Side chain choices for a nanobody against a DUF7822 protein

The starting design is a 120-residue nanobody, and its target is a DUF7822 domain-containing protein from Bacteroidota. It sits against a largely helical surface, using all three CDR loops and part of its framework. All structures and binding effects described here are computed, and none is a laboratory measurement.

Target sequence: MANRAYLYSANKELTQFRDVSEWANEIPLFYKIILGSETQMSTSKIWNFELPIIITGDSKKGLKKFNDFLEYLETQADIDKEVISGFRQETQDFFEKYPERELDLFFMEAGEVYDLVGDLYPLEEQNEALYDEIISISKDIDEILEKKPENVFDFKDIYWLQEIKNNINTLSVYWTYVTYYSFNKS

Starting design: DVQLVESGGGLVQAGGSLRLSCAASGFTFSRFRMYWGRQAPGKGREWVSGIGGVDGRTAYASSVKGRFTISRDNAKNTLYLQMNNLKPEDTALYYCARLSFLLPGPRFYWGQGTQVTVSS

The two are predicted to dock like this:
């Protein structure tokens, strides 16, 4: 019964897909970070819908940005670095165990999450809103990694950073080789 | 607290023009895609237009394309809707909105609206 966001890896041609994650009822922050490199919109492989409701990003650059940001967070005084290090290790372990799942792109199917808003806004307009948030987070991270402020939580009034400060598990990851809507069934 | 306050509605004759404003506060306005919606009496809400925060990309419902123009002034935290060649079927409560996928999400925020009435 949960409405899910699905994350796949895909080749550049969008003809091969591998399950890598799923998340119930929302778009987790780590998806937004790993999709934040060479971010594009595309059409669904699950929905019969002709307008763009998919977001993709370069998988290698996205994983690097996520890792670099988490490494930086480990330097912060008010951060439980063992928790952050755990998220990094879980991510590394997944792709070391399943290297065939690191294709060219991450490919996110979020249409079920958009459906939670109902008929108020077209699915493709919701995709545009999520695209804007991903690009905004990516720019914030680029600035943070360039300047490396001593206290990131005082650097700027950035809402998603305050969510991390309030609850470090805002950055939790979940990697799986089988999703509810799996491309791996054959 | 996220607040969206619409203004600029009123009574106008068909063929006339009106400019709506939406003052935004409680969030970093420039980061978010913003929307105008409307609700005619006895009908469901209808999406009217959207404008991106990052790239400024605009989109319009087919019923208003060519007549309405969405714009924003990020320095003033203000969203605008320029409505030209108004028709009686444009009569509705107009509201601005923000959809956010920040946690916990998704979250939909809208204002109280401003009434537009187009007389024939």
């Amino acid at each position: 019964m949960a409405n899910r966001a699905y994350l796949y890896s895909a080749n550049k041609e969008l003809t091969q897909f591998r399950d890598v994650s799923e998340w119930a009822n929302e778009i987790p922050l780590f998806y937004k970070i790993i999709l934040g490199s060479e971010t594009q919109m595309s059409t669904s492989k699950i929905w019969n819908f002709e307008l763009p409701i998919i977001i993709t990003g370069d998988s290698k650059k996205g994983l690097k940005k996520f890792n670099d940001f988490l490494e930086y967070l480990e330097t912060q005084a008010d951060i439980d670095k063992e928790v952050i290090s755990g998220f990094r290790q879980e991510t590394q372990d997944f792709f070391e165990k399943y290297p065939e799942r690191e294709l060219d792109l991450f490919f996110m199917e979020a249409g079920e999450v958009y459906d939670l808003v109902g008929d108020l806004y077209p699915l493709e307009e919701q995709n545009e809103a999520l695209y804007d948030e991903i690009i905004s987070i990516s720019k914030d991270i680029d600035e943070i990694l360039e300047k490396k402020p001593e206290n990131v939580f005082d650097f700027k009034d950035i809402y998603w950073l305050q969510e991390i400060k309030n609850n470090i598990n805002t950055l939790s990851v979940y990697w799986t080789y089988v999703t509810y809507y799996s491309f791996n069934k054959s | 607290d996220v607040q969206l306050v619409e203004s600029g509605g009123g009574l106008v004759q068909a063929g006339g023009s009106l400019r709506l404003s939406c003052a935004a506060s409680g969030f970093t306005f420039s980061r978010f895609r913003m929307y105008w919606g409307r609700q005619a009496p006895g009908k469901g809400r209808e999406w009217v237009s959207g404008i991106g925060g990052v790239d400024g990309r605009t989109a319009y419902a087919s019923s208003v394309k060519g007549r309405f123009t969405i714009s924003r002034d990020n320095a003033k935290n203000t969203l605008y809707l320029q409505m030209n060649n108004l028709k009686p079927e444009d009569t509705a409560l107009y509201y601005c909105a923000r959809l956010s996928f920040l946690l916990p999400g998704p979250r939909f925020y809208w204002g109280q609206g401003t009434q537009v009435t187009v007389s024939s």

Residues are numbered sequentially along each chain, not by an antibody scheme. CDR1 and CDR2 face an acidic stretch that includes target E125, E128, D132 and D140. CDR3 meets more hydrophobic ground around target I27, V113, Y114, V117 and L130, while framework W47 rests on target Y121, P122 and E125. Each variant is made from, and compared with, the best design so far, called the working design.

Binder L103, in CDR3, touches target E26 and T170. Can you tell whether L103I damages the interface?

Result: No, binding is predicted to hold, and the working design stays as it is. Isoleucine keeps the E26 contact and loses T170, which suggests that the latter contributes little.

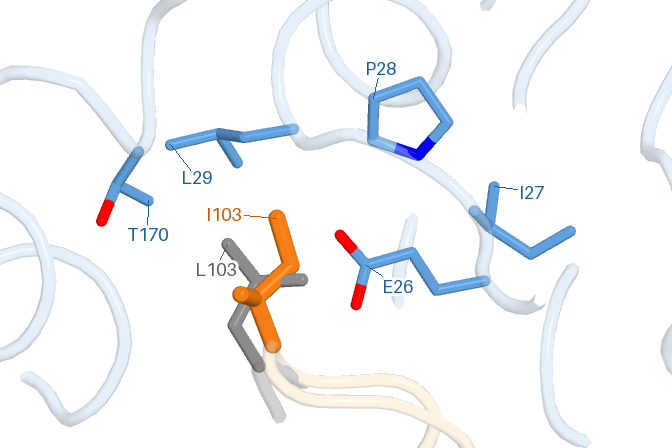
L103I near target E26 and T170, with the old side chain in gray, the new one in orange and target residues in blue. These views use one predicted model apiece and draw its polar contacts as dashes; the text counts only contacts that most of the models share.

True or false: L103G, which removes that same side chain from beside target E26 and T170, would boost predicted affinity.

Result: True, computed affinity rises, and L103G enters the working design. Glycine only grazes E26, and binder F32, R45 and S100 lose contacts, but binder G105 gains a backbone-to-backbone hydrogen bond with target N25. A more flexible loop may be what allows this.

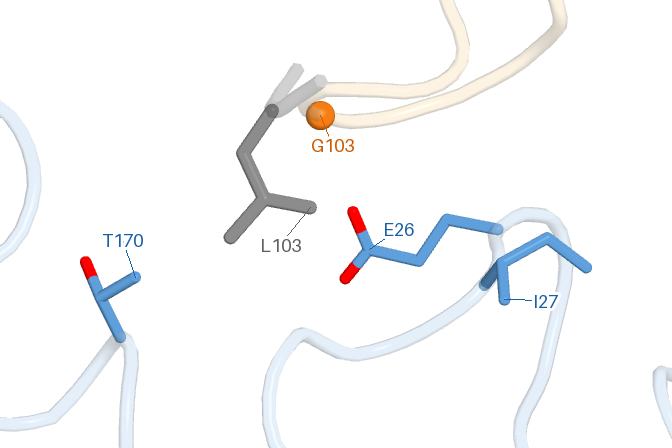
L103G beside target E26, I27 and T170.

Binder P106, in CDR3, lies against target V113, L116 and V117. What is the expected binding outcome of P106W?

Result: Greatly diminished binding is expected, so proline stays. Tryptophan touches the same residues, but binder G105 loses its bond to target N25, and binder V54 parts from target I135. The bulky ring probably displaces the loop.

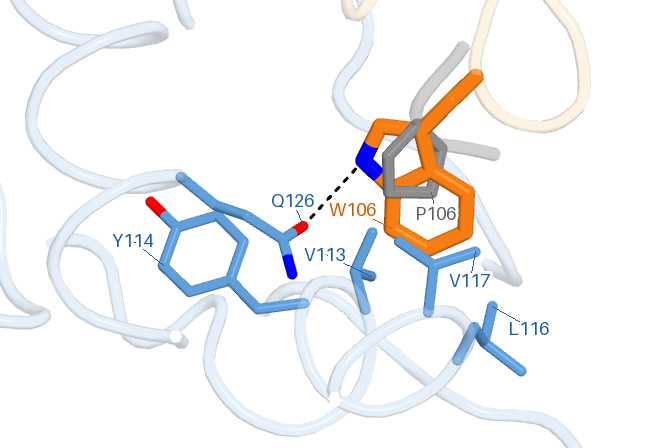
P106W with target V113, L116 and V117.

Binder R57, in CDR2, forms a salt bridge with target E128. If we introduce R57I, should we expect the binder to improve?

Result: No, expect no meaningful change, and arginine is kept. Isoleucine finds no lasting contact, and binder R33 also loses its salt bridge to E128. Charge pairing with this glutamate appears dispensable.

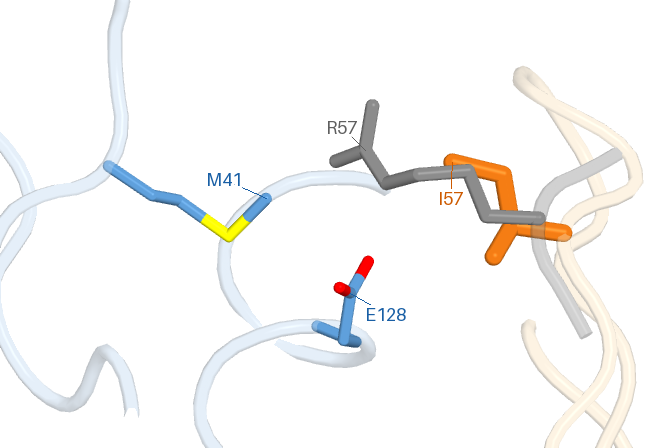
R57I with target M41 and E128.

Binder R31, in CDR1, hydrogen-bonds to the backbone and side chain of target S136 and forms a salt bridge with target D140. Does R31W improve binding, or is it a liability?

Result: It is a predicted liability and is set aside. Tryptophan only leans on S136, so the likely cost is giving up every polar interaction at this position.

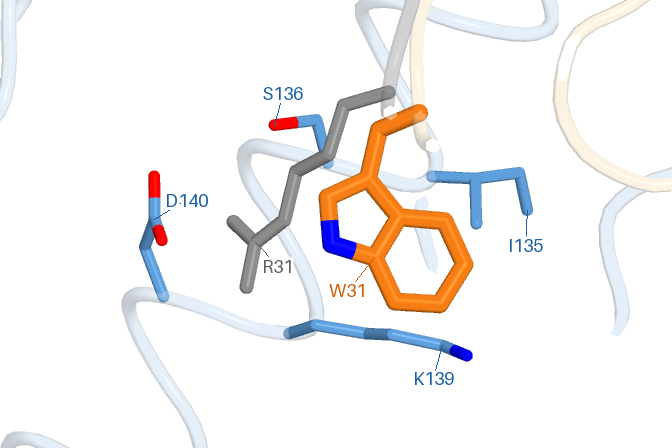
R31W near target S136, K139 and D140.

Binder L99, in CDR3, nestles against target Q126 and A129. What's L99N likely to do to binding?

Result: It is predicted to diminish binding sharply, so leucine remains. Asparagine hardly reaches A129 and leaves Q126, while binder F108 loses target L120. A polar amide probably sheds water here without finding a hydrogen-bond partner in return.

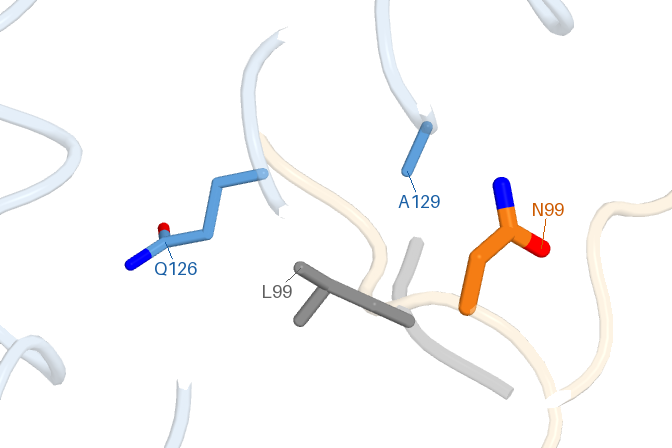
L99N beside target Q126 and A129.

Would R31Y damage the interface by replacing the arginine that bonds to target S136 and D140?

Result: No, modelled binding holds, and the working design keeps arginine. Tyrosine touches both residues and hydrogen-bonds to D140, while binder F32 and F101 gain contact with target E133. Its hydroxyl may supply the polar link that tryptophan fails to make.

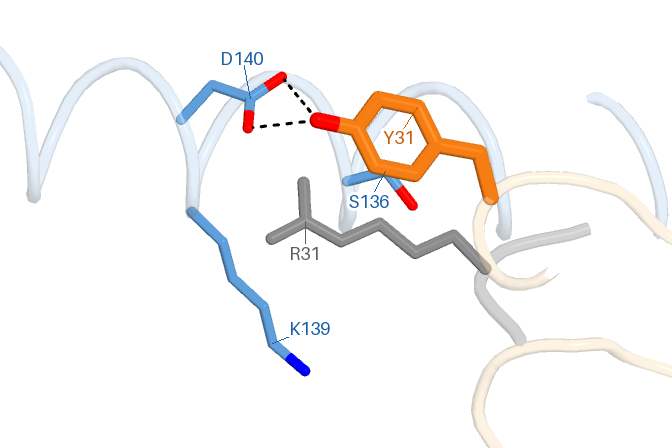
R31Y with target S136, K139 and D140.

Binder G105, in CDR3, shares a backbone hydrogen bond with target N25. True or false: G105H would raise predicted affinity.

Result: False; computed affinity falls, and glycine stays. Histidine rests against N25, but the hydrogen bond is gone. Glycine can adopt backbone angles that other residues resist, and this bond may depend on them.

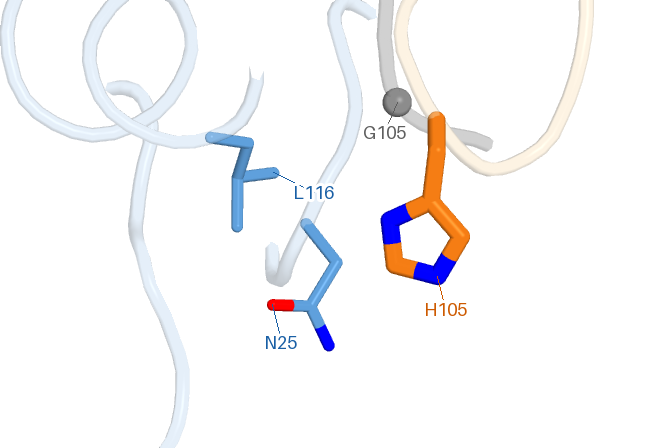
G105H near target N25 and L116.

Binder F101, in CDR3, sits among target I27, Y114, Q126, A129 and L130, with its backbone hydrogen-bonded to target K32 and E133. What binding outcome is expected of F101W?

Result: Weaker binding is expected, and the mutation is dropped. Tryptophan keeps the backbone bonds and trades target A129 for V113. Binder R107 gains a salt bridge with target E163, but binder P106 loses target V113 and L116, and binder F108 loses target L120. The larger ring seems to disturb its neighbours' packing.

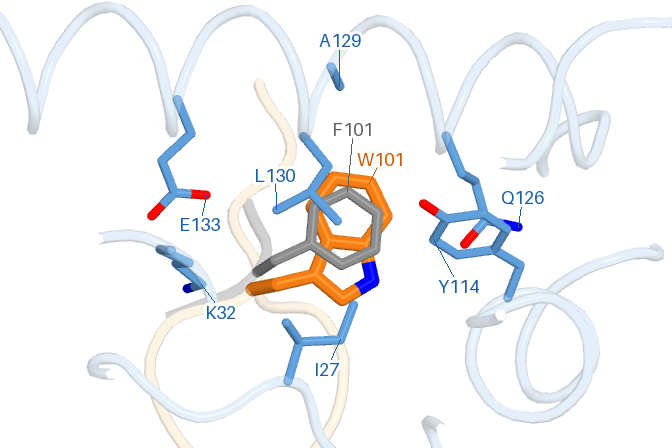
F101W among target I27, Y114, Q126, A129 and L130.

If we introduce P106V, replacing the proline that touches target V113, L116 and V117, should we expect improvement?

Result: Yes, improvement is expected, and P106V joins L103G in the working design. Valine touches only V117, but binder R31 gains contact with target K139, and binder F32 with target E133 and S136. The local contacts do not explain the gain; a compact residue free of proline's ring may let the whole nanobody settle better.

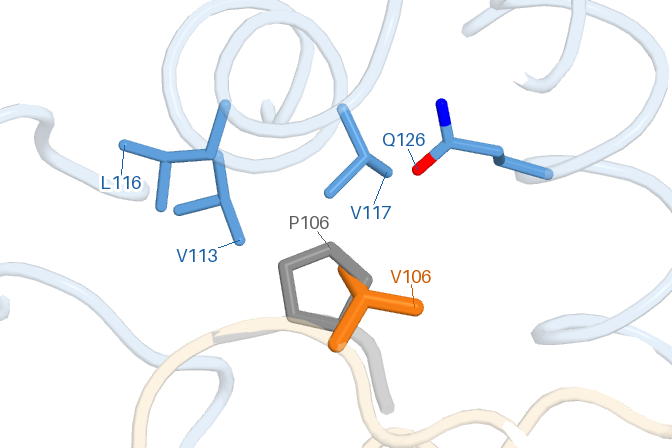
P106V with target V113, L116 and V117.

Binder F108, in CDR3, covers target V117, L120 and Y121. Does F108S help binding or hurt it?

Result: Neither; it is predicted to be neutral and is not adopted. Serine touches only Y121 and hydrogen-bonds to it. In the binder framework, R45 gains target L120 while W47 loses target Y121. The new interactions may offset the lost packing.

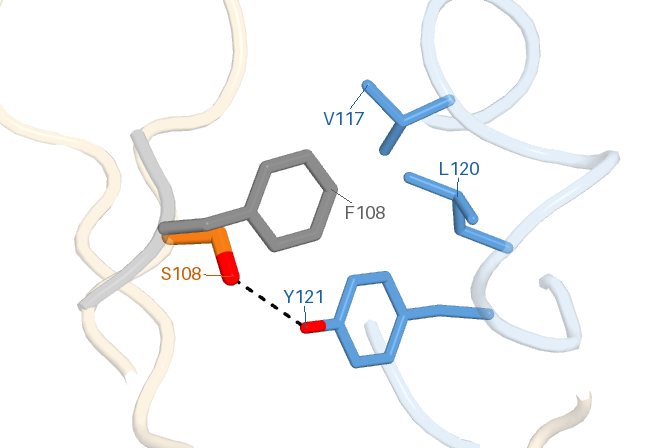
F108S beside target V117, L120 and Y121.

Binder Y35, in CDR1, contacts target Y121, E125 and A129 and hydrogen-bonds to the E125 backbone. What's Y35I likely to do to binding?

Result: Little or nothing is predicted, so tyrosine stays. Isoleucine retains Y121 and E125 but gives up A129 and the hydrogen bond. Binder V54 gains a backbone bond to target D132, and binder D55 is no longer close to the like charge of target E128, either of which may compensate.

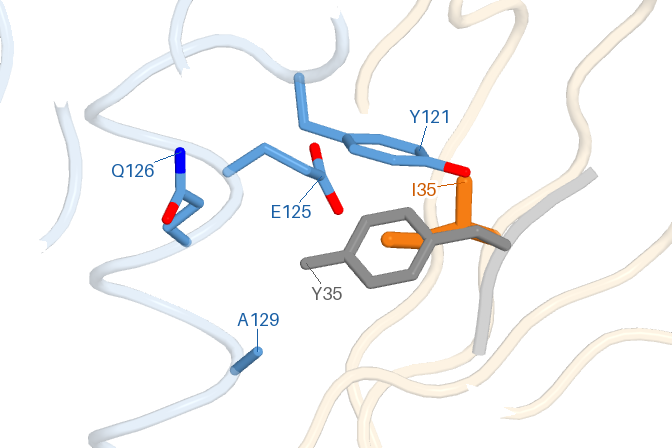
Y35I with target Y121, E125 and A129.

Can you tell whether F108V harms the interface, given that the phenylalanine spans target V117, L120 and Y121?

Result: It is predicted to benefit binding, and F108V is carried forward with L103G and P106V. Valine touches only Y121, while binder V106 now reaches target V113. A smaller side chain may let the loop draw closer, with valine keeping a hydrophobic character that serine lacks.

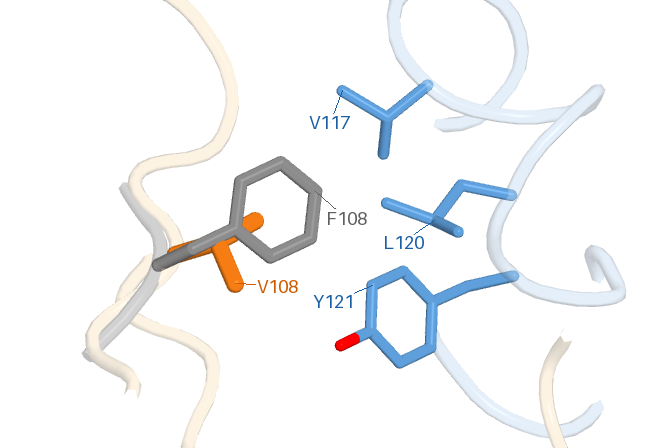
F108V beside target V117, L120 and Y121.

Binder G53, in CDR2, hydrogen-bonds through its backbone to target D132. True or false: G53D would boost predicted affinity.

Result: False; computed affinity goes down, and glycine is retained. The backbone bond survives, though binder F32 loses target S136. Placing a carboxylate near D132 plausibly brings repulsion or crowding.

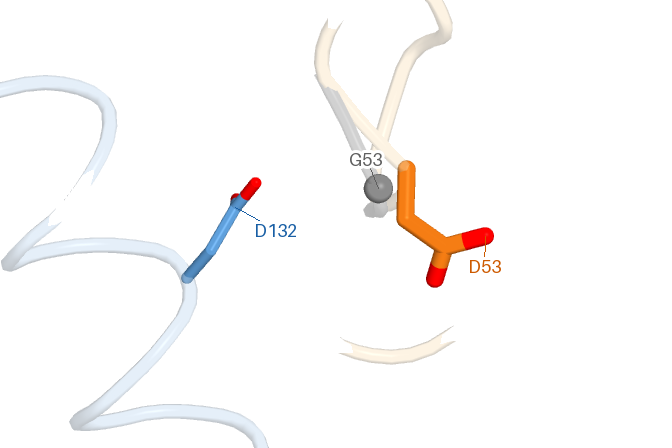
G53D next to target D132.

What is the expected outcome of Y35D, which replaces the tyrosine lying on target Y121, E125 and A129 and bonded to the E125 backbone?

Result: Binding is expected to be about unchanged, and the working design stands. Aspartate touches only Y121; binder R33 gains packing against target E125, and binder F101 loses packing against target E133. As with isoleucine, the result suggests that the tyrosine's ring and hydrogen bond are not essential.

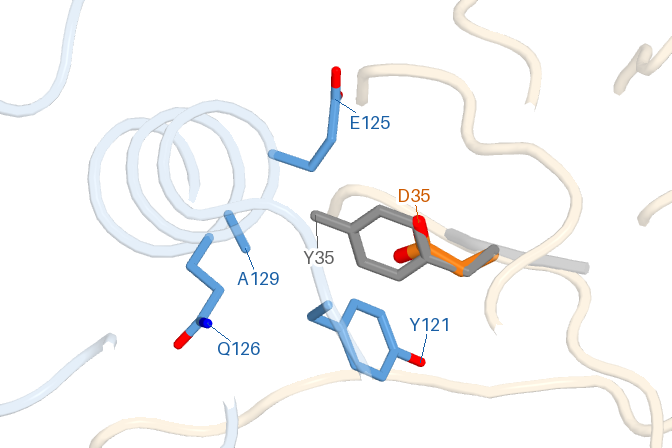
Y35D with target Y121, E125 and A129.

Binder F101 now touches target I27, Y114, Q126, A129, L130 and E133, with backbone bonds to target K32 and E133. If we introduce F101L, should the binder improve?

Result: No, expect a steep decline, so phenylalanine stays. Leucine loses Q126 and both the packing and the bond with E133, and binder F32, Y35 and V106 also lose contacts. Taken with the tryptophan variant, this suggests a pocket sized for a phenyl ring.

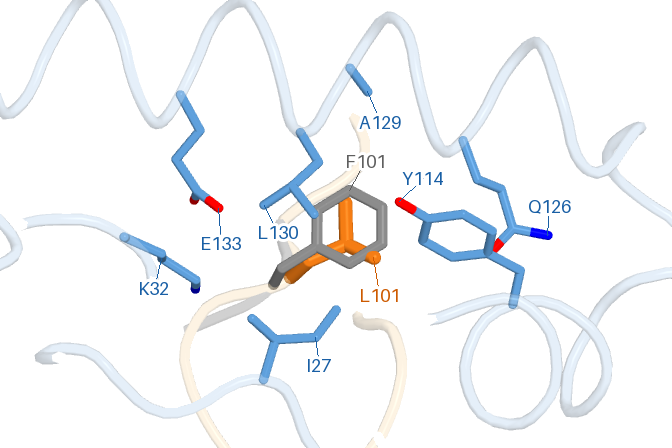
F101L among target I27, Y114, Q126, L130 and E133.

Binder R31 bonds to target S136 and D140 and now also touches target K139. Is R31H an improvement or a liability?

Result: Neither; predicted binding is level, and arginine remains. Histidine touches S136 and K139 and hydrogen-bonds to S136, with no salt bridge. Across the variants here, a hydrogen bond to either S136 or D140 seems to be enough.

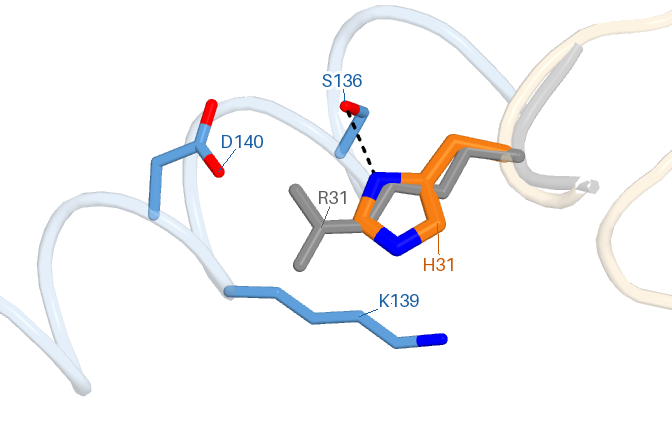
R31H near target S136, K139 and D140.

Binder R33, in CDR1, forms salt bridges with target E125 and E128, touches target A129 and bonds through its backbone to target D132. What's R33F likely to do to binding?

Result: It is predicted to weaken binding greatly and is not kept. Phenylalanine lies against E128 and A129 without the salt bridges or backbone bond, and binder F32, Y35 and L99 lose contacts too. A nonpolar ring probably leaves this acidic patch without the partner it needs.

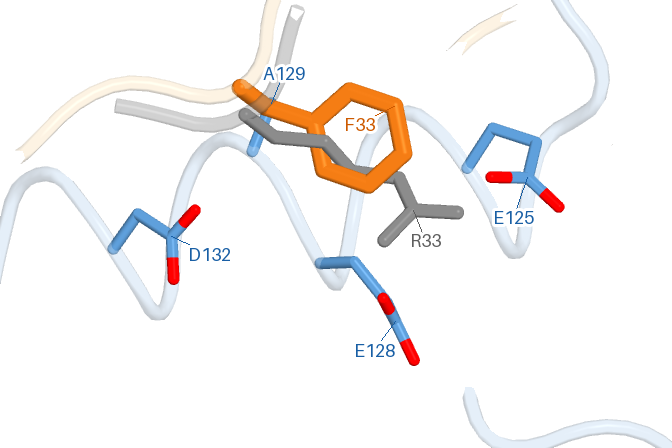
R33F with target E125, E128, A129 and D132.

The best design of the series carries L103G, P106V and F108V. It is predicted to bind far better than the start, and its interface is modelled with confidence.

Final design: DVQLVESGGGLVQAGGSLRLSCAASGFTFSRFRMYWGRQAPGKGREWVSGIGGVDGRTAYASSVKGRFTISRDNAKNTLYLQMNNLKPEDTALYYCARLSFLGPGVRVYWGQGTQVTVSS

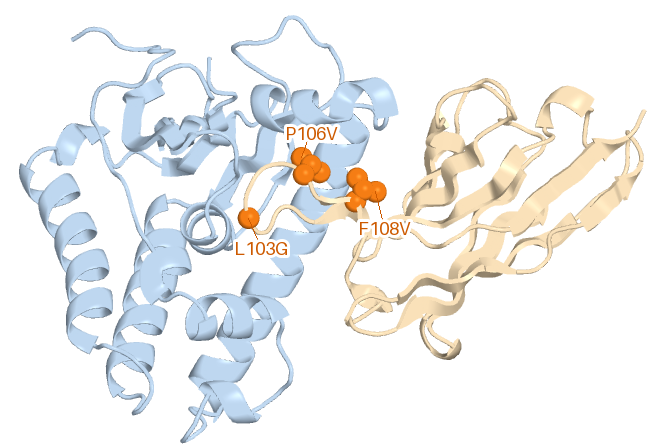
The whole final complex, with the target in pale blue, the binder in pale orange and side chains that differ from the start as orange spheres.

What does this target want from a binder? The predictions favor an interface carried by binder F101, a phenyl ring in the pocket lined by target I27, Y114 and L130; binder L99, a hydrophobic side chain against target Q126 and A129; and binder R33, a positive charge facing target E125 and E128. Further along CDR3, they favor small residues: glycine at 103 and 105, where the backbone approaches target N25, and valine at 106 and 108, against target V113, V117 and Y121.

Binder positions 35 and 57 tolerate the replacements tried, and position 31 accepts side chains that keep a hydrogen bond to the target. The predictions argue against tryptophan at binder 31, 101 or 106, leucine at 101, histidine at 105, a polar amide at 99, an acid at 53 and a nonpolar ring in place of the charge at 33.